# A nanobody against a monooxygenase from Actinomycetes

Target monooxygenase: MSNGGVTFVNRFTVKGDPEEFERAFAQVAKFMADQPGIKGYTLSRHTEDPQQYVNIALWEDAKALRAAVSHPEFGSHVGALRQLAVSTSDLYQDRHRVQG

Starting nanobody, numbered sequentially along the chain: QVQLVESGGGLVQAGGSLRLSCAASGFTPGILWAWWYRQAPGKEREWVAAIKISSGSAWYADSVKGRFTISRDNAKNTVYLQMNSLKPEDTAVYYCNVLYATASDNLRDYWGQGTQVTVSA

All structures and binding outcomes here are computational predictions, and none has been measured.

## CDR3 and the surface from A62 to L91 of the target

Trial 1 makes the change L99→Q in the binder's CDR3, where the leucine rests against target F74. The variant is predicted to bind less strongly than the starting design, our first baseline. It has no reliable bound pose to inspect, but a polar amide is probably a poor replacement for leucine beside a phenyl ring.

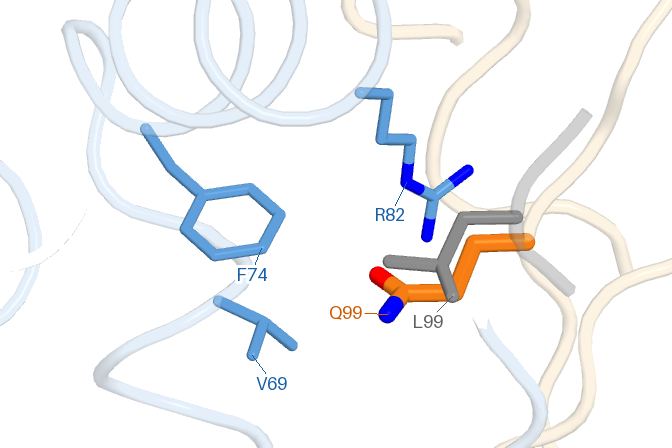
L99→Q near target V69, F74 and R82, with the old side chain gray, the new one orange and target residues blue. In every panel, a dashed line is a polar contact in that particular model; only those that persist from model to model count as bonds in the text.

Trial 2 is N106→D. The asparagine lies against target D90 and L91, hydrogen bonding to D90 and to the L91 backbone. The model says this weakens the interface, and it cannot place the binder with confidence. Aspartate has no amide to donate a hydrogen bond and would bring a negative charge beside D90, either of which could explain the loss.

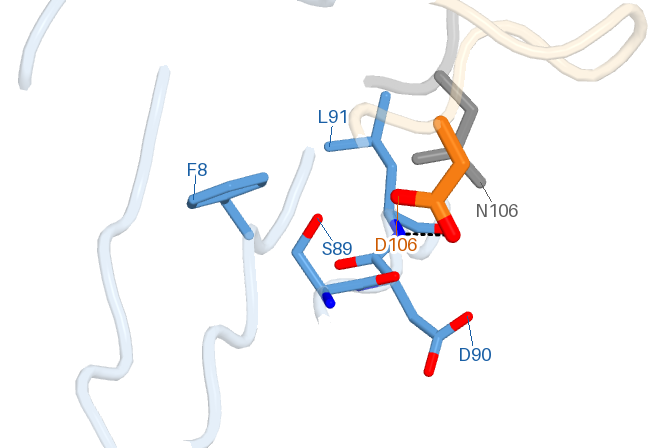
N106→D beside target F8, S89, D90 and L91.

Trial 3, D109→Y, replaces an aspartate that leans on target R82. Introduced into this binder, it is a predicted setback for binding. No dependable pose emerges, so the cause could be the ring's bulk or the loss of a negative charge near the arginine.

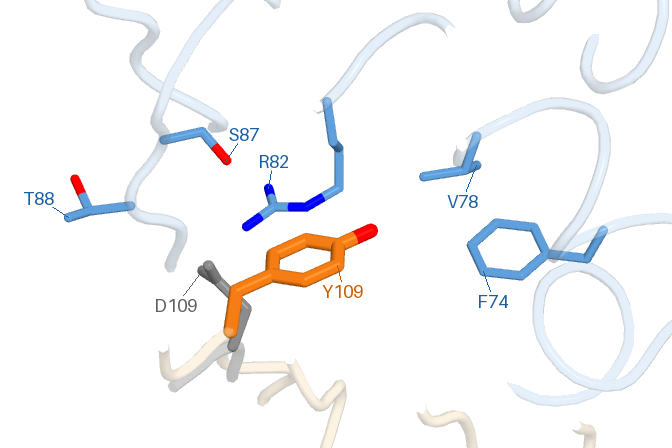
D109→Y with target F74, V78, R82 and S87.

Trial 4 puts a small residue at the same contact with target R82, D109→S. This binder is expected to engage the target less tightly than the baseline does, and its placement is again uncertain. Since small and large replacements both lose ground, the missing carboxylate is the likelier explanation.

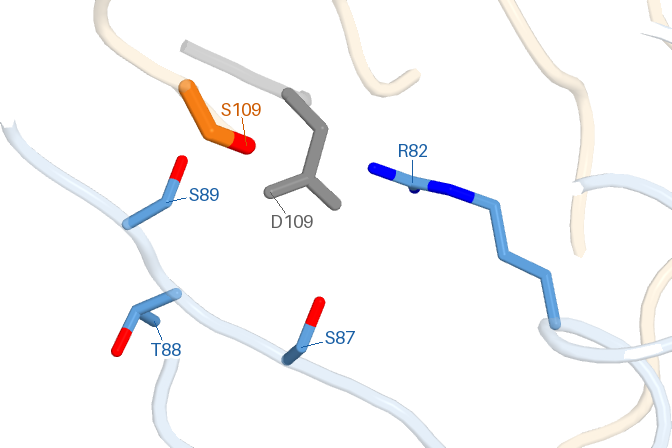
D109→S with target R82, S87, T88 and S89.

Trial 5, D105→S, removes an aspartate that touches target A62 and forms a salt bridge with R66. In the model, the binder appears no better or worse at binding. The serine only grazes target A62, R66 and L91, while binder L107 gains contact with target F8 and binder D109 forms a salt bridge with R82. Those gains may offset the loss, or the original bridge may be worth little. The baseline keeps D105.

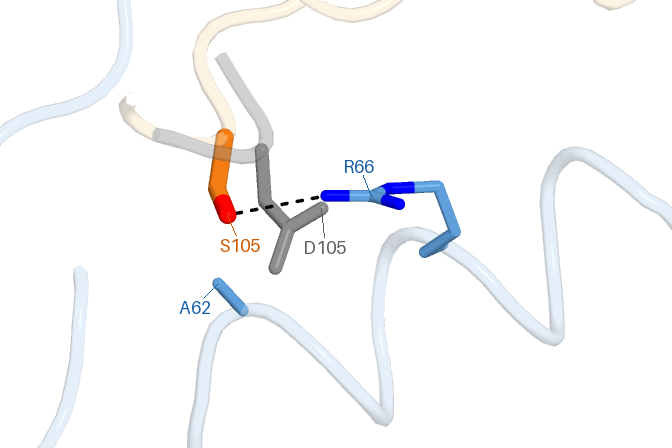
D105→S next to target A62 and R66.

## Around the helix bearing target R66

Trial 6 moves to CDR1 with L32→N, where the leucine lies against target R66. Predicted binding is weaker than the baseline's, with no well-defined pose. Leucine may cover the aliphatic stretch of the arginine in a way that polar asparagine cannot.

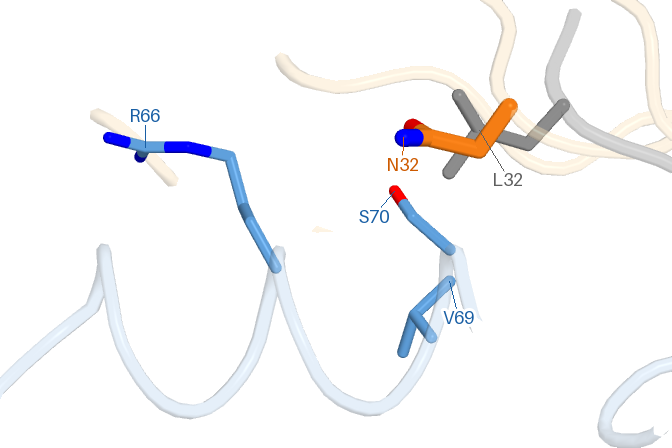
L32→N near target R66, V69 and S70.

Trial 7 is L107→Y in CDR3. The leucine contacts target L65 and V69, and its backbone hydrogen bonds to S89. According to the model, the change strengthens the interface, and it enters the baseline. Tyrosine keeps those interactions and also reaches target R66, so the larger ring plausibly covers this helix better. Elsewhere, binder D109 gains a salt bridge to target R82, while binder A101 and N106 lose their packing against R66 and L91, respectively.

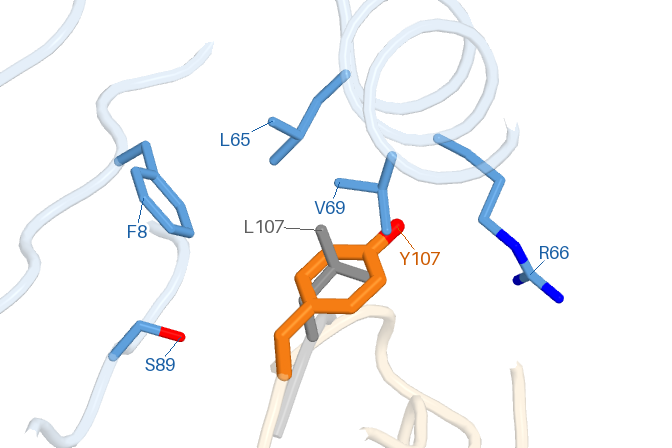
L107→Y among target F8, L65, R66, V69 and S89.

## CDR3 between the target's strand and helices

Trial 8 is N106→Q. In the current baseline, the asparagine hydrogen bonds to the backbone of target L91. The change is a computed improvement for binding and is carried forward alongside Y107. Glutamine keeps the hydrogen bond and restores packing against L91, and binder W35 picks up contact with target G79. The extra methylene probably lets the side chain lie against the strand while its amide stays engaged.

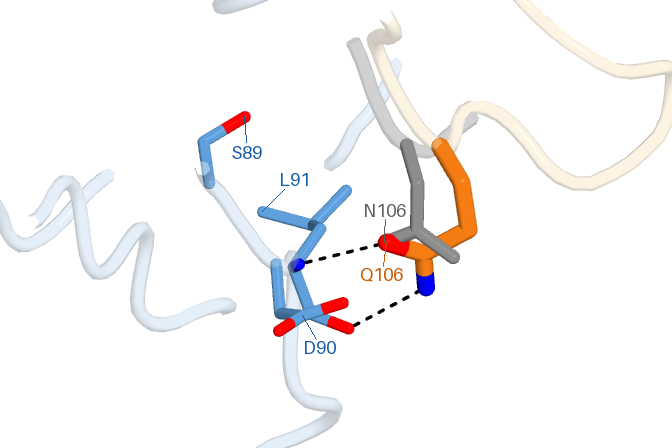
N106→Q along target S89, D90 and L91.

Trial 9, L99→M, returns to the leucine that meets target F74. The methionine variant is predicted to hold the target about as tightly as the baseline does. It still contacts F74, although binder W33 loses its contact with target P72. This suggests that another hydrophobic side chain of similar size can do the job. The baseline retains L99.

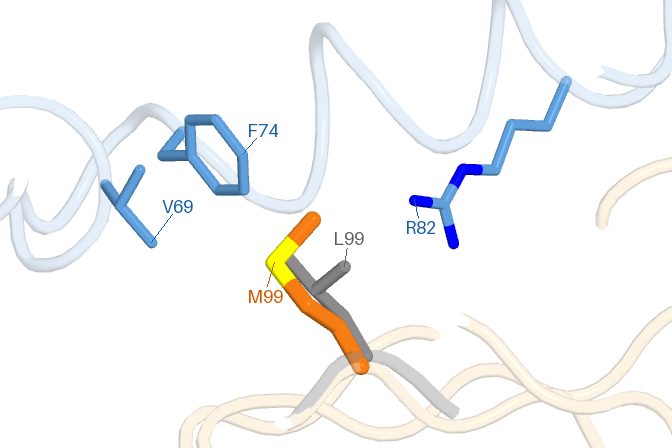
L99→M near target V69, F74 and R82.

Trial 10 is the reversion Y107→L, removing the ring that spans target L65, R66 and V69. In the model, this leaves the binder worse at binding. Leucine keeps the backbone hydrogen bond to target S89 and touches F8 and L65, but misses R66 and V69. That supports the idea that tyrosine's advantage lies in its coverage of the helix.

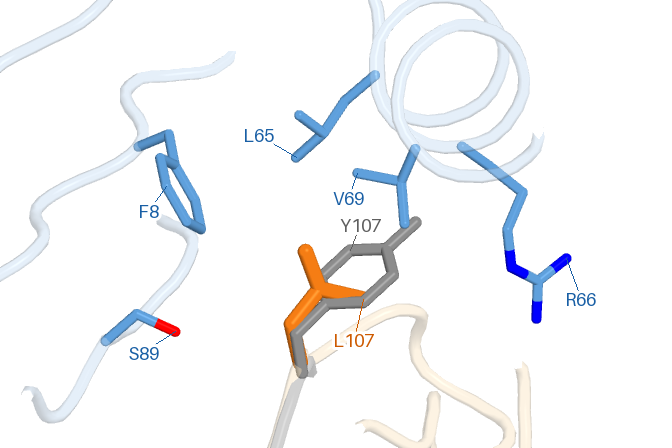
Y107→L among target F8, L65, R66, V69 and S89.

## CDR1 and CDR3 around target F74 and R82

Trial 11 repeats L99→Q at the contact with target F74, now with Q106 and Y107 in the binder. The variant is predicted to bind far less strongly than the baseline and has no trustworthy pose. Methionine is close to glutamine in size and is tolerated, so polarity is the likely problem.

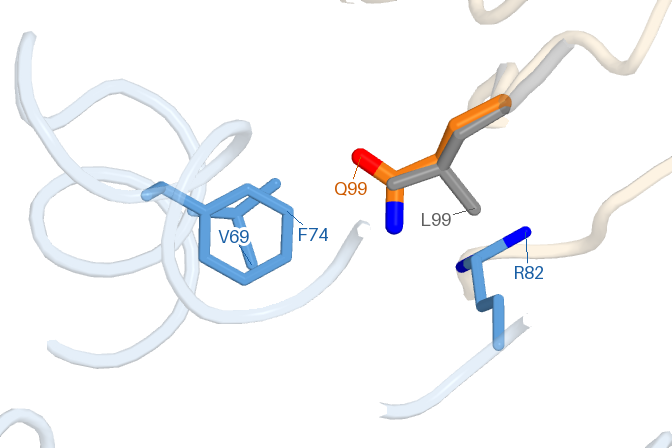
L99→Q laid onto the earlier design's pose, with target V69, F74 and R82.

Trial 12 revisits D109→Y, with the aspartate now both lying against target R82 and forming a salt bridge to it. The model reports a much weaker interface and does not settle on a binding mode. The gains at binder positions 106 and 107 apparently cannot make up for losing this charge pair.

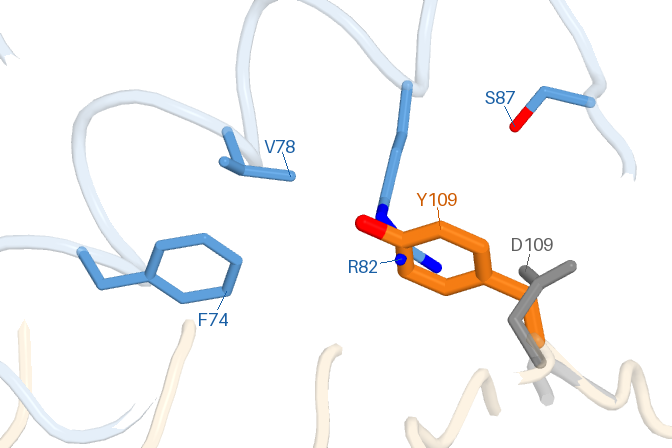
D109→Y laid onto the earlier design's pose, with target F74, V78, R82 and S87.

Trial 13 is W33→N in CDR1. The tryptophan sits against target P72, F74 and G75 and hydrogen bonds to the V69 backbone. The change is a large setback for predicted binding, leaving the pose unresolved. Asparagine can also donate a hydrogen bond, but it presumably lacks the reach and broad face that let the indole bond and pack at once.

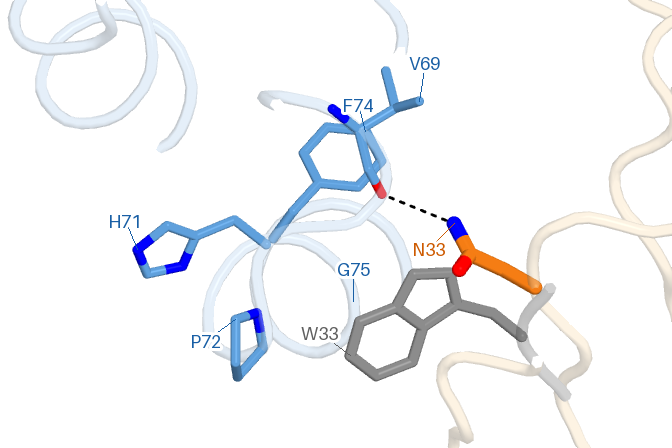
W33→N with target V69, H71, P72, F74 and G75.

Trial 14, D109→I, puts a branched hydrophobic residue in place of the salt bridge to target R82. This binder is expected to engage far less tightly than the baseline, and it cannot be placed reliably. Tyrosine, serine and isoleucine differ widely in shape and polarity, but all are uncharged, which again points to the carboxylate.

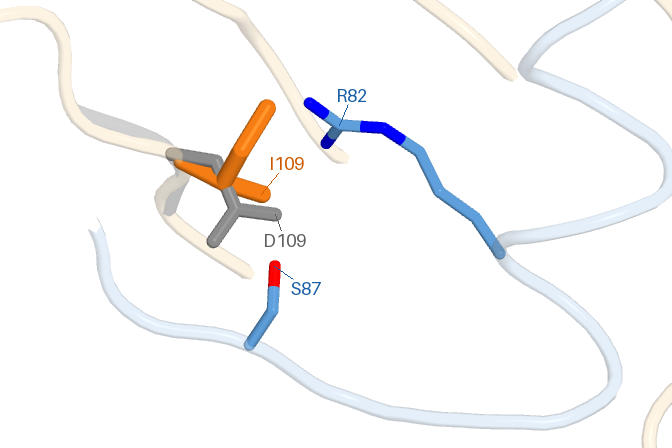
D109→I laid onto the earlier design's pose, with target R82 and S87.

## The contacts at target L91, S70 and D90

Trial 15 is Q106→F, replacing the glutamine that lies against target L91 and hydrogen bonds to its backbone. The modelled binder comes out far worse at binding. Phenylalanine still touches L91 but cannot make the hydrogen bond. Binder W35 and D105 also lose their packing against target G79 and A62, and binder R45 loses its hydrogen bond to the R82 backbone. The site seems to need the amide, and the ring may also nudge the whole binder out of position.

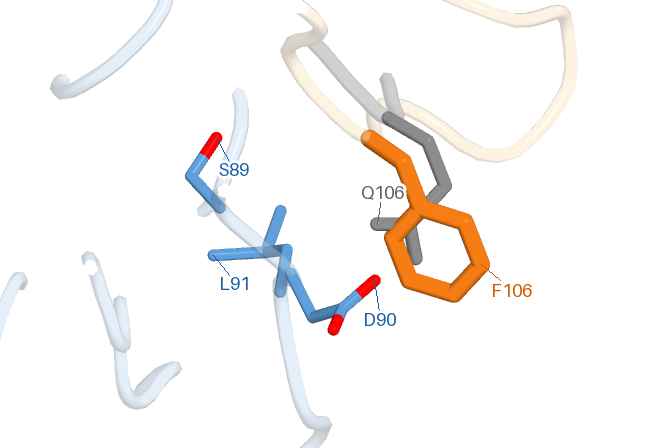
Q106→F along target S89, D90 and L91.

Trial 16 makes the change K52→Q in CDR2, where the lysine rests on target S70 and hydrogen bonds to its backbone. The variant is predicted to bind more strongly and becomes the baseline. Glutamine keeps the hydrogen bond but loses the packing, so the contacts do not explain the gain. One possibility is that a neutral amide costs less to withdraw from water than a lysine with no acidic partner on the target.

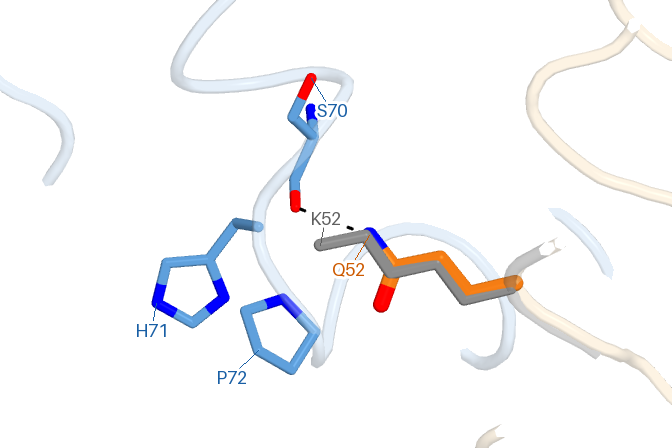
K52→Q beside target S70, H71 and P72.

Trial 17 is R108→P in CDR3. The arginine forms a salt bridge with target D90 and a hydrogen bond to the S89 backbone. The model says the interface weakens greatly. Proline makes no persistent contact with the target, and its constrained backbone may also distort the loop. Binder Y37 loses its packing against target G79. Binder A101 regains contact with target R66, and binder E44 no longer sits close to the like-charged target E20, but these apparently fall well short of compensating.

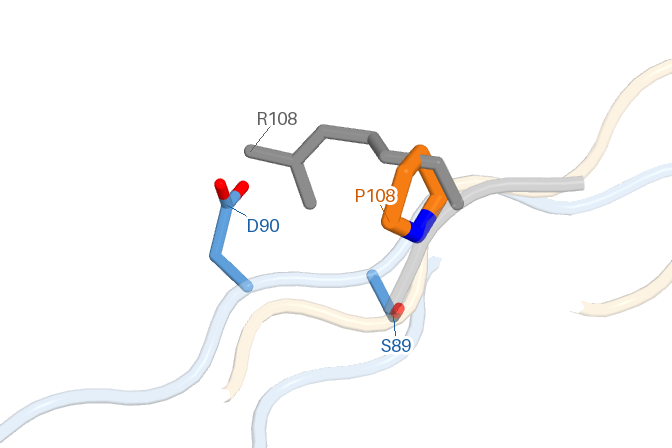
R108→P next to target S89 and D90.

## The whole interface

The best design carries K52→Q/N106→Q/L107→Y. It has a confidently modelled interface and is predicted to bind far better than the starting nanobody.

Its sequence is: QVQLVESGGGLVQAGGSLRLSCAASGFTPGILWAWWYRQAPGKEREWVAAIQISSGSAWYADSVKGRFTISRDNAKNTVYLQMNSLKPEDTAVYYCNVLYATASDQYRDYWGQGTQVTVSA

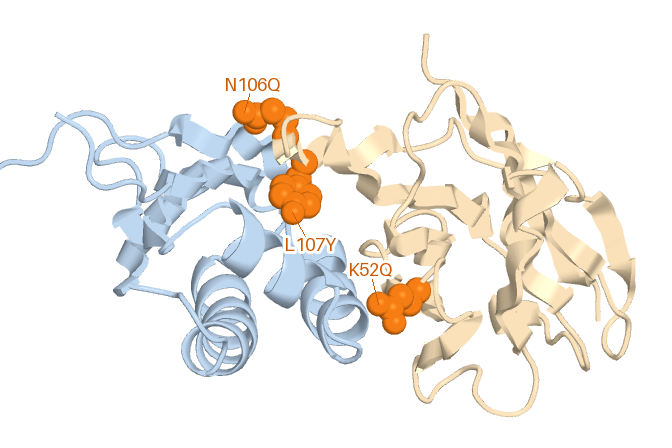
The final complex, with the target pale blue, the binder pale orange and the side chains that differ from the start as orange spheres.

The predictions favor a CDR3 that matches each patch of the target in turn. Binder position 107 does better with tyrosine than leucine across target L65, R66 and V69. Position 99 wants a hydrophobic side chain, leucine or methionine, against target F74. Position 106 prefers glutamine, which both packs against target L91 and hydrogen bonds to its backbone. Complementary charges are favored at binder R108, opposite target D90, and at binder D109, beside target R82. The latter salt bridge comes and goes between models, and the final one shows only packing there. Binder D105 is more forgiving and accepts serine.

Outside CDR3, the predictions favor tryptophan at binder position 33 against target P72, F74 and G75, and glutamine over lysine at 52 by the backbone of target S70. Leucine is preferred to asparagine at 32 in the starting binder, though it is not among the final contacts. Binder W35, Y37, W47, W59 and N97 line the target from P72 to Q83, but no trial tests them.

The changes to avoid, on these predictions, are a polar residue at binder position 99, an acid or a bulky ring at 106, proline at 108, an uncharged residue at 109, and a small polar side chain in place of W33.